The target is a deazaflavin-dependent oxidoreductase of the nitroreductase family, from Terrabacteria group bacterium ANGP1, and the binder is a nanobody.

Target sequence: MADWNASVIDDFHAKRGKGIGPWGDNLLLLTTRGAKSGQLRTTPLVYHRDGERYVIAASKGGAPTHPGWYHNLVKYRAAEIEVGTEKFKVRATPIPKGVERDRLYEAHGNVFAGFRDYPKKTKRIIPVVILERIR

Starting nanobody: QVQLVESGGGLVQPGGSLRLSCAASGFTFSSYLMNWYRQVPGQGLEWVTSIDTGGSTKYADSVKGRFTVSRDNPKSTVSLQMNSLKPEDTGVYYCMAFNWYDIQNPHWGQGTQVTVSS

Modelled complex:
């Protein structure tokens, strides 16, 4: 299947960020600067809200390595997200392990139950990232 | 090795019915969100329906009331019953699986052609 990410992004824009396939309204577009290339890359991700904060998980379907966007956020700590029709800059706070990671990941699994299965497939601890809107 | 194999496509007249099937192997089927997508020539990929691990279903507005998705976890199959078919339903239908809500690593079948024509 060619260019899956592009198809999801096009659908996101056509539907103004709502009602996107099986994810409904729980999809955001994350734009990061590549840690090696410096090029901007946009990745659609599921998220949940923790108050005013947006939370994403570096699950990569339970793969043994972290996704590229996670490494980009560790390096640059800033990104842009699109939620619905709003596009804005965020401060990114990676939480690779510990009690806060555990709490936020469990909360992610409470909203998106399939995320509970990913830790069973890998030895790596799946990081979460907090995204906070910059005024 | 993950495999998804669709079957049941074919030529049918408007108003007719088809039942598509997707046989899955190489992963824990019961832990995956199963989906049907379609590609109409000259158009992008369109989401048709999903069925989650607990059997809850969602449908695109264009097919709601006409299509029914189901899964058989012991047999590792997902099926799509398509009734009241219209020419605009013509396309290649793909079975797709991903771990619930993780959109980064979908597994796709090869597709099966559905043609609705008088």
């Amino acid at each position: 299947m060619a260019d899956w990410n592009a198809s999801v992004i096009d659908d996101f824009h056509a539907k103004r960020g709502k009602g996107i396939g099986p994810w409904g309204d729980n999809l955001l577009l994350l734009t990061t600067r590549g840690a090696k290339s410096g090029q901007l890359r946009t990745t659609p991700l599921v998220y949940h809200r923790d108050g005013e904060r947006y939370v994403i998980a570096a699950s990569k379907g339970g793969a043994p390595t972290h996704p590229g966007w996670y490494h980009n956020l560790v390096k640059y700590r800033a990104a842009e997200i699109e939620v619905g029709t709003e596009k804005f800059k965020v401060r990114a706070t990676p939480i690779p392990k510990g009690v806060e990671r555990d709490r936020l990941y469990e909360a992610h699994g409470n909203v998106f139950a399939g995320f509970r299965d990913y830790p069973k497939k890998t030895k790596r601890i799946i990081p979460v990232v907090i995204l906070e809107r910059i005024r | 090795q993950v495999q998804l194999v669709e079957s049941g496509g074919g030529l049918v007249q408007p108003g007719g019915s088809l039942r598509l099937s997707c046989a899955a192997s190489g992963f824990t089927f019961s832990s995956y969100l199963m989906n049907w997508y379609r590609q109409v020539p000259g158009q992008g990929l369109e989401w048709v329906t999903s069925i989650d691990t607990g059997g809850s279903t969602k449908y695109a507005d264009s097919v709601k009331g006409r299509f029914t998705v189901s899964r058989d976890n012991p047999k590792s199959t997902v099926s799509l019953q398509m009734n009241s078919l219209k020419p605009e339903d013509t396309g290649v239908y793909y079975c797709m699986a991903f771990n619930w809500y993780d959109i980064q690593n979908p597994h796709w079948g090869q597709g099966t052609q559905v043609t609705v024509s008088s």

Both chains are numbered sequentially, without an antibody scheme. The site on the target includes helix residues Trp4 and Ala113 to Tyr118, strand residues Pro44 to Val46, and loops around Trp23 and Gly61. All structures and binding effects here are computed, and none is measured. Each mutant is built on the best design so far, called the reference, and compared with it.

## Positions 96, 98, 99 and 104

The nanobody's Met96, Phe98, Asn99 and Gln104 touch the target's Trp4, Pro22/Trp23, Tyr118 and Thr43/Pro44, respectively. What happens with Met96 to Tyr, Phe98 to Trp, Asn99 to Ile and Gln104 to Leu?

Prediction: Binding is far weaker. No reliable pose emerges. Larger rings may crowd the site, but the swaps cannot be judged separately.

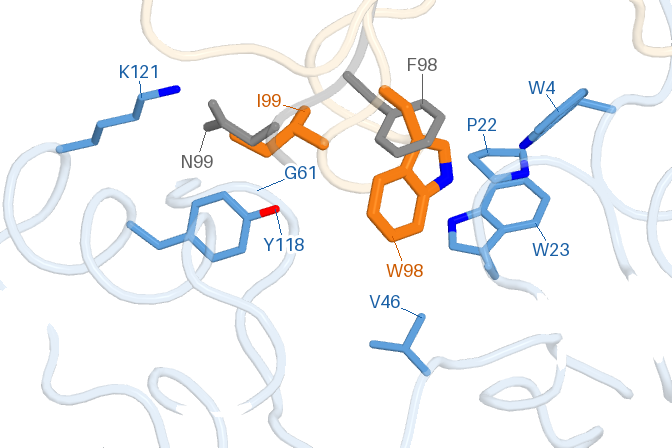
Phe98 to Trp and Asn99 to Ile overlaid near the target's Trp23 and Tyr118, with old side chains gray, new ones orange and target residues blue. Each close-up shows one of several predicted models, with close polar atoms joined by dashes; some don't hold up in repeat predictions, and the text doesn't count them.

## Positions 35, 101, 105 and 106

Tyr101 lies against the target's Trp23, Val46, Phe112 and Phe115, and Pro106 against Trp4. Asn35 grazes Pro22, while Asn105 has no steady partner. How do Asn35 to Asp, Tyr101 to Val, Asn105 to Leu and Pro106 to Arg fare?

Prediction: The modelled interface deteriorates sharply, leaving the pose uncertain. Removing a ring from that hydrophobic cluster may contribute.

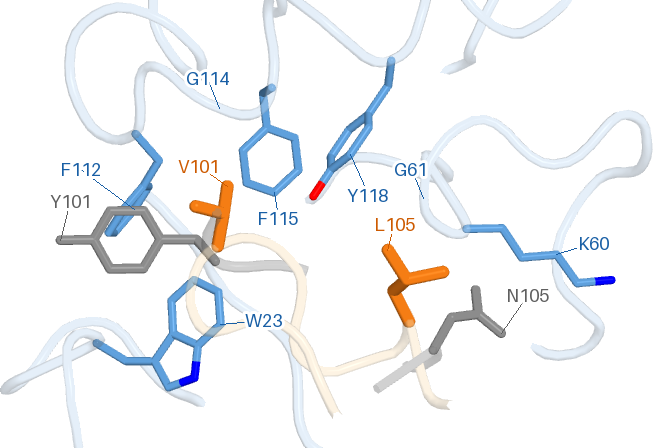
Tyr101 to Val and Asn105 to Leu, with the target's Trp23, Phe112 and Phe115.

## Position 31

Ser31, in CDR1, just reaches the target's Asp117. Does Ser31 to Thr matter?

Prediction: The swap is tolerated, and the reference stays. Threonine rests against Asp117, probably too peripheral a contact to count.

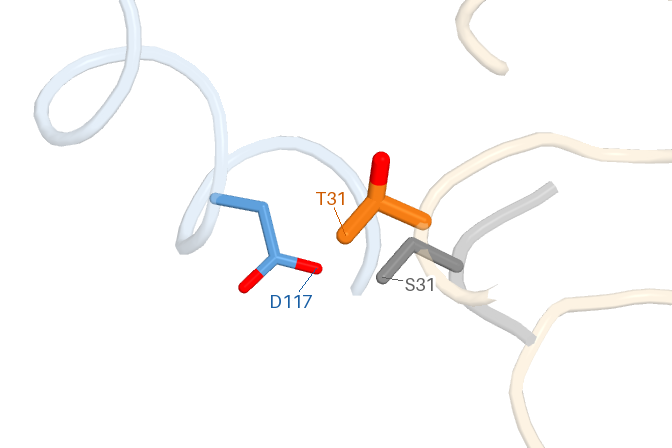
Ser31 to Thr beside the target's Asp117.

## Positions 33, 99, 100 and 102

Leu33 touches the target's Pro22, and Trp100 covers Phe112 to Gly114. Asn99 and Asp102 hydrogen-bond to Tyr118, and Asp102 also to Gly61. What follows from Leu33 to Val, Asn99 to Pro, Trp100 to His and Asp102 to Asn?

Prediction: Binding is about unchanged, so the reference stands. Val33 and Pro99 lose contact and Asn102 only brushes Gly61, while His100 hydrogen-bonds to the Gly114 backbone, perhaps compensating.

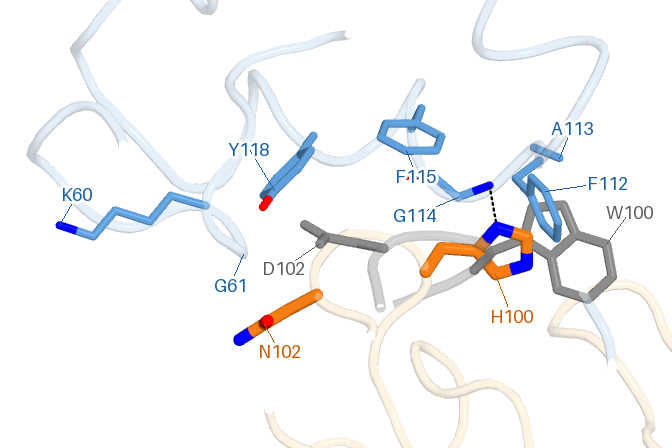
Trp100 to His and Asp102 to Asn, with the target's Gly61, Gly114 and Tyr118.

## Position 104

Gln104 touches the target's Thr43 and hydrogen-bonds to the Pro44 backbone. What does Gln104 to Ile do?

Prediction: The mutant is expected to bind about as well, and is not kept. The pose shifts and isoleucine finds no steady partner, suggesting that the hydrogen bond is dispensable.

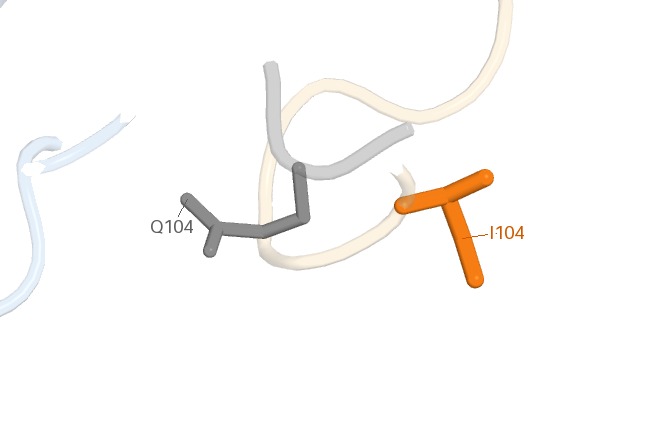
Gln104 to Ile, with the old binder laid onto the new pose.

## Positions 58, 99, 101 and 103

Lys58 hydrogen-bonds to the target's Pro22 backbone, Asn99 meets Tyr118, Tyr101 occupies the hydrophobic cluster, and Ile103 sits against Trp23, Pro44 and Leu45. What about Lys58 to Ile, Asn99 to Trp, Tyr101 to Val and Ile103 to Trp?

Prediction: This is expected to be a much weaker binder, with no dependable pose. Lost hydrogen bonding and misplaced bulk are both plausible causes.

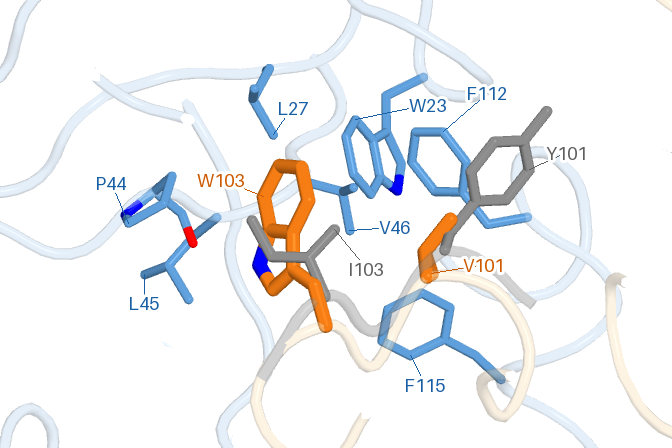
Ile103 to Trp and Tyr101 to Val overlaid near the target's Trp23, Pro44 and Phe112.

## Position 103

Besides its side-chain packing, Ile103 hydrogen-bonds through its backbone to the target's Trp4. How does Ile103 to Trp fare alone?

Prediction: Binding is weaker, and the pose is again unresolved. An indole is probably too large for the space between the target's Trp23 and Pro44.

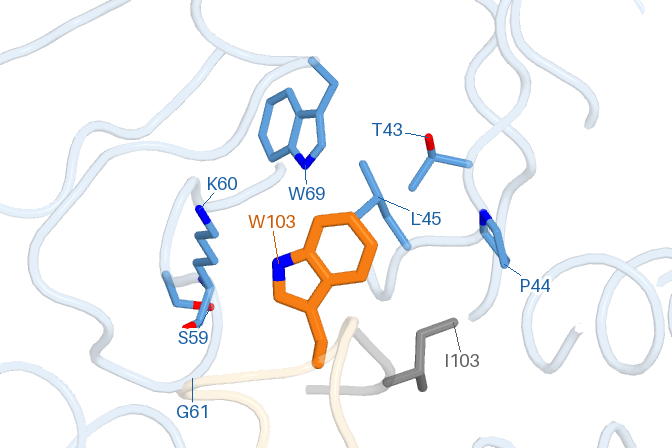
Ile103 to Trp overlaid near the target's Thr43, Pro44 and Leu45.

## Positions 31, 50, 105 and 106

Ser31 and Ser50 skim the target's Asp117 and Pro22, Asn105 has no regular contact, and Pro106 rests on Trp4. What comes of Ser31 to Gly, Ser50 to Ala, Asn105 to Glu and Pro106 to Ser?

Prediction: The combination is severely damaging, and no trustworthy pose results. Changing 105 and 106 may disturb the shape of CDR3.

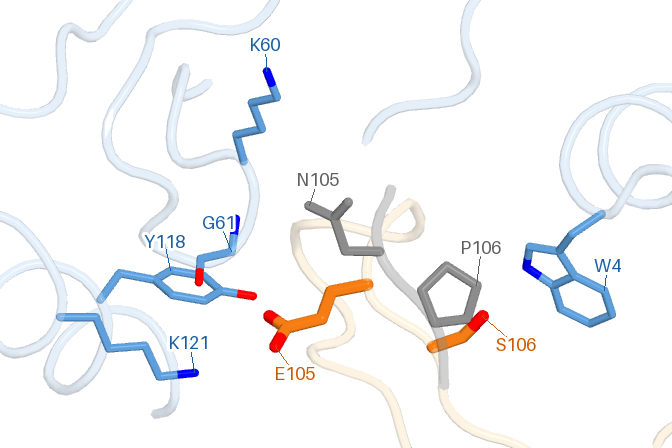
Asn105 to Glu and Pro106 to Ser, with the target's Trp4 and Tyr118.

## Position 99

Asn99 lies against the target's Tyr118 and hydrogen-bonds to it through its own backbone. What does Asn99 to Gln, one methylene longer, change?

Prediction: The mutant binds more tightly and becomes the reference. Gln99 merely grazes the target's Lys121, but its neighbours rearrange. Trp100 now occupies the cluster of Trp23, Val46, Phe112 and Phe115, while Tyr101 hydrogen-bonds to Ser59 and Gly61. The gain probably comes from this reseating of CDR3.

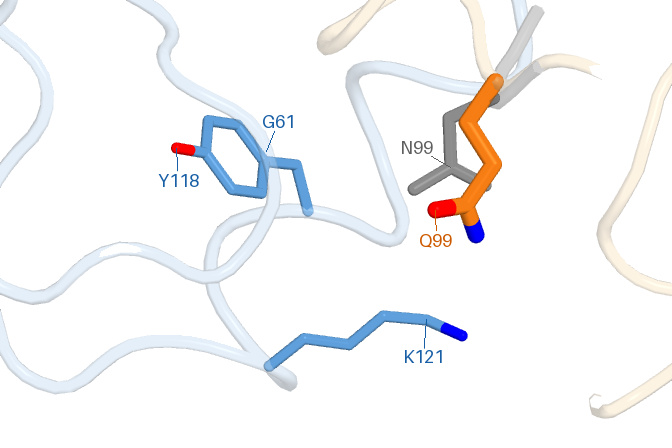
Asn99 to Gln, with the target's Gly61, Tyr118 and Lys121.

## Positions 31, 100, 101 and 106

Ser31 now brushes the target's Lys121, Trp100 fills the cluster, Tyr101 spans Gly61 and Tyr118, and Pro106 meets Trp4. How do Ser31 to Ala, Trp100 to Ser, Tyr101 to Arg and Pro106 to Phe compare?

Prediction: The modelled interface deteriorates. In a shifted pose, Ser100 hydrogen-bonds to Gly114 and Arg101 to Pro22, Trp23 and Asn26, while Phe106 retains Trp4. These polar contacts apparently cannot replace the aromatic packing.

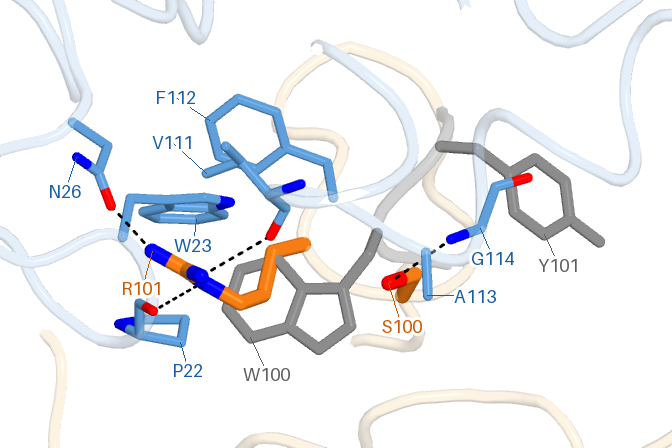
Tyr101 to Arg and Trp100 to Ser in the new pose, with the target's Trp23, Asn26 and Gly114.

## Positions 31, 98, 101 and 106

Phe98 leans on the target's Pro22 and Trp23, while Ser31, Tyr101 and Pro106 sit as before. What do Ser31 to Asn, Phe98 to Arg, Tyr101 to His and Pro106 to Arg bring?

Prediction: The mutant binds far more weakly and lacks a convincing pose. Two positive charges facing nonpolar rings are a likely cause.

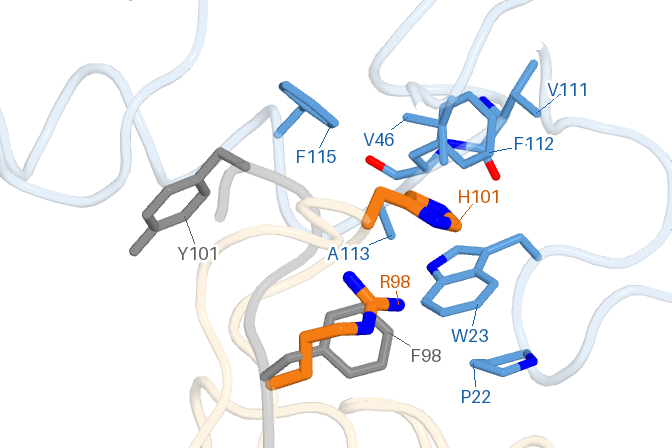
Tyr101 to His and Phe98 to Arg overlaid near the target's Pro22, Trp23 and Phe112.

## Positions 31, 33, 54 and 104

Leu33 and Gly54 have no steady partners, Ser31 skims the target's Lys121, and Gln104 hydrogen-bonds to Pro44. What results from Ser31 to Thr, Leu33 to Val, Gly54 to Asp and Gln104 to Ile?

Prediction: Binding is stronger, and all four swaps enter the reference. Asp54 reaches the target's Ala113, Ile104 settles against Asn5 and Pro44, and Trp100 gains a backbone hydrogen bond to Tyr118. Broader coverage may explain the gain, though no swap can claim it alone.

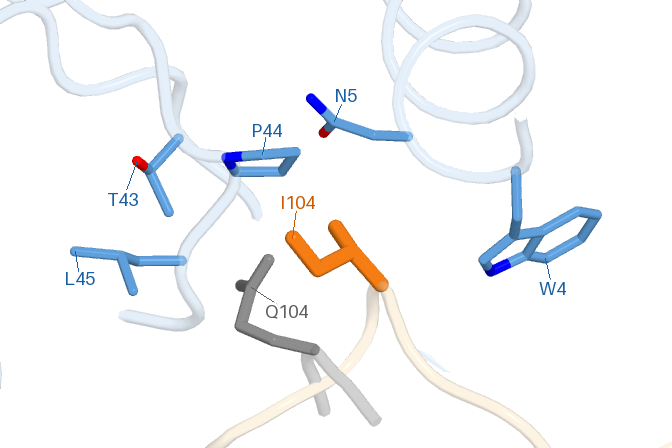
Gln104 to Ile, with the target's Trp4, Asn5 and Pro44.

## Positions 54, 99, 100 and 104

Asp54 touches the target's Ala113, Gln99 grazes Tyr118, Trp100 fills the cluster, and Ile104 meets Asn5 and Pro44. What if Trp100 to Phe accompanies the reversions Asp54 to Gly, Gln99 to Asn and Ile104 to Gln?

Prediction: This is expected to be a weaker binder. Gln104 regains its hydrogen bond, but Gly54 and Asn99 lack partners, and Phe100 reaches only Trp23 and Phe112. The smaller ring may underfill the cluster, although the reversions could be responsible.

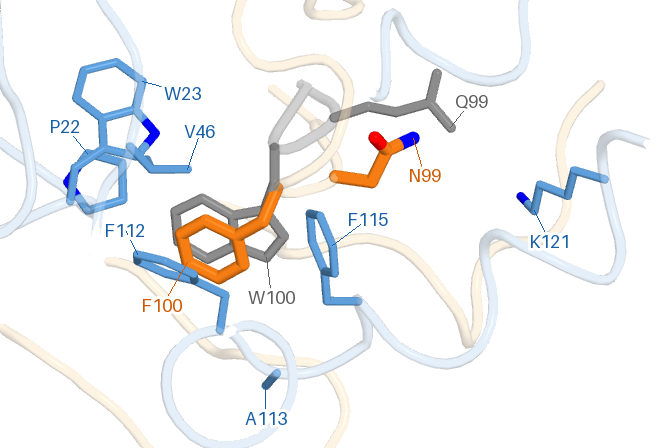
Trp100 to Phe and Gln99 to Asn, with the target's Trp23, Phe112 and Lys121.

## Position 54

Asp54, in CDR2, rests against the target's Ala113. How does the nonpolar swap Asp54 to Ile fare?

Prediction: The swap is damaging. Isoleucine still touches Ala113, so the contacts do not explain the loss. Aspartate's charge may suit the target's nearby Arg116, though no salt bridge is seen.

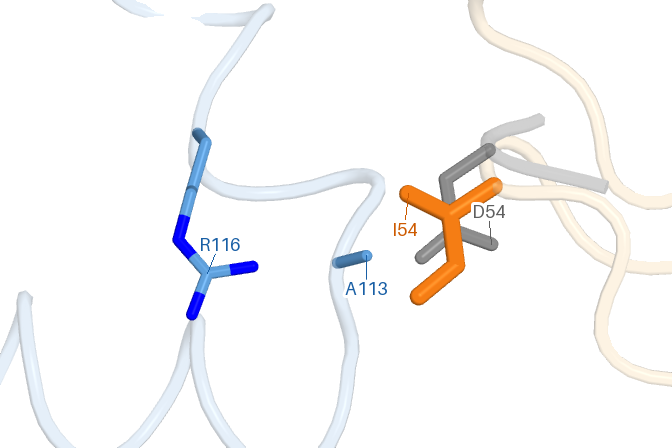
Asp54 to Ile beside the target's Ala113 and Arg116.

## Positions 52, 98, 101 and 103

Asp52 skims the target's Phe112 to Gly114, Phe98 and Ile103 flank Trp23, and Tyr101 lines Ser59 to Gly61. What follows Asp52 to Leu, Phe98 to Thr, Tyr101 to Phe and Ile103 to Val?

Prediction: Binding is much weaker. Leu52 and Thr98 lose contact, Phe101 moves to Pro22 and Trp23, and Val103 touches only Thr43. The smaller residues at 98 and 103 probably loosen the grip around Trp23.

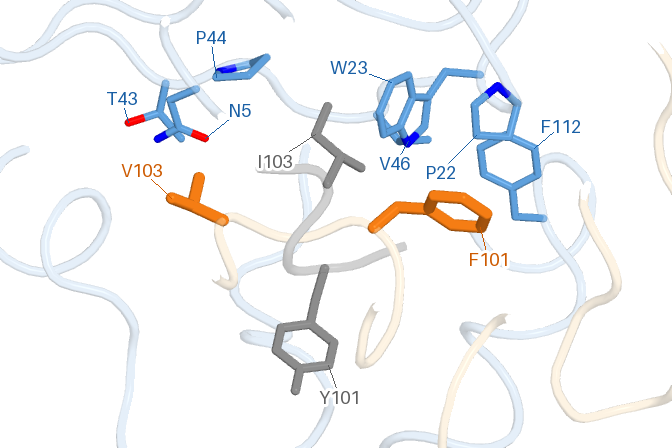
Tyr101 to Phe and Ile103 to Val, with the target's Pro22, Trp23 and Thr43.

## Position 105

Asn105 makes no steady contact with the target. Does Asn105 to Ile matter?

Prediction: The modelled interface deteriorates markedly. Ile105 also lacks a partner, but the pose shifts: Tyr101 leaves the target's Ser59 and Tyr118, and Ile103 loses its hydrogen bond to Trp4. Asparagine may support the loop's shape, which would also fit the mutants carrying Leu or Glu here.

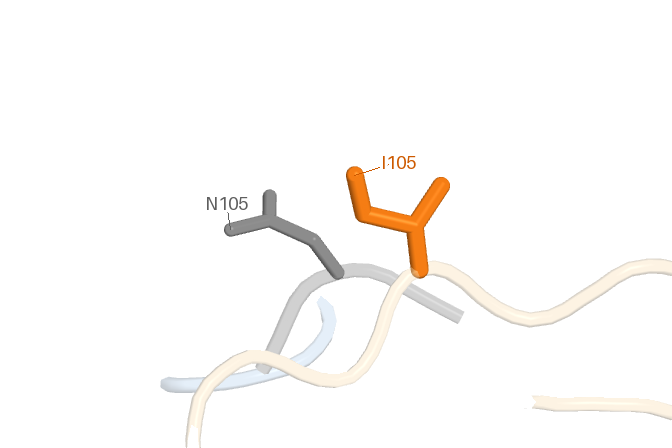
Asn105 to Ile, with no target residue close enough to draw.

## What the target wants

The best design carries Ser31 to Thr, Leu33 to Val, Gly54 to Asp, Asn99 to Gln and Gln104 to Ile. It is predicted to bind far more tightly than the starting nanobody, with a confidently modelled interface.

Final nanobody: QVQLVESGGGLVQPGGSLRLSCAASGFTFSTYVMNWYRQVPGQGLEWVTSIDTDGSTKYADSVKGRFTVSRDNPKSTVSLQMNSLKPEDTGVYYCMAFQWYDIINPHWGQGTQVTVSS

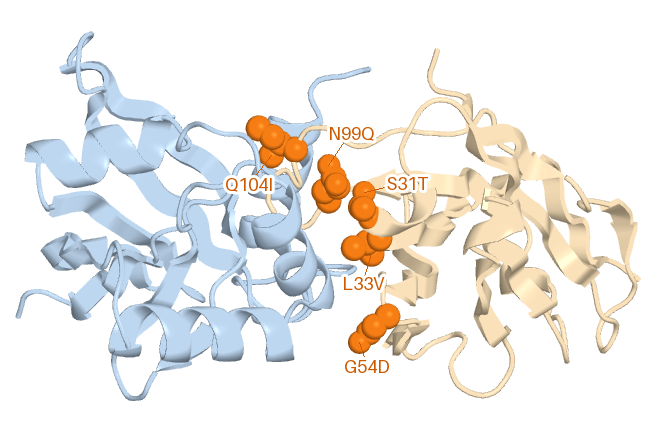
The final complex, with the target pale blue, the binder pale orange and changed side chains as orange spheres.

The predictions favor an aromatic CDR3, with Trp100 in the target's hydrophobic cluster, Phe98 on Pro22 and Trp23, and Tyr101 along Ser59 to Gly61 and Tyr118, although these rings were only changed alongside other swaps. The nanobody's Tyr37, Met96, Pro106 and Trp108 surround the target's Trp4, while Trp47 and Lys58 hold the Pro22 loop.

Single swaps support a medium-sized aliphatic Ile at 103, Gln at 99, Asp at 54 and Asn at 105, whereas 31 accepts Ser or Thr and 104 accepts Gln or Ile. The predictions argue against tryptophan at 103, isoleucine at 54 or 105 and, less certainly, charges at 98 or 106.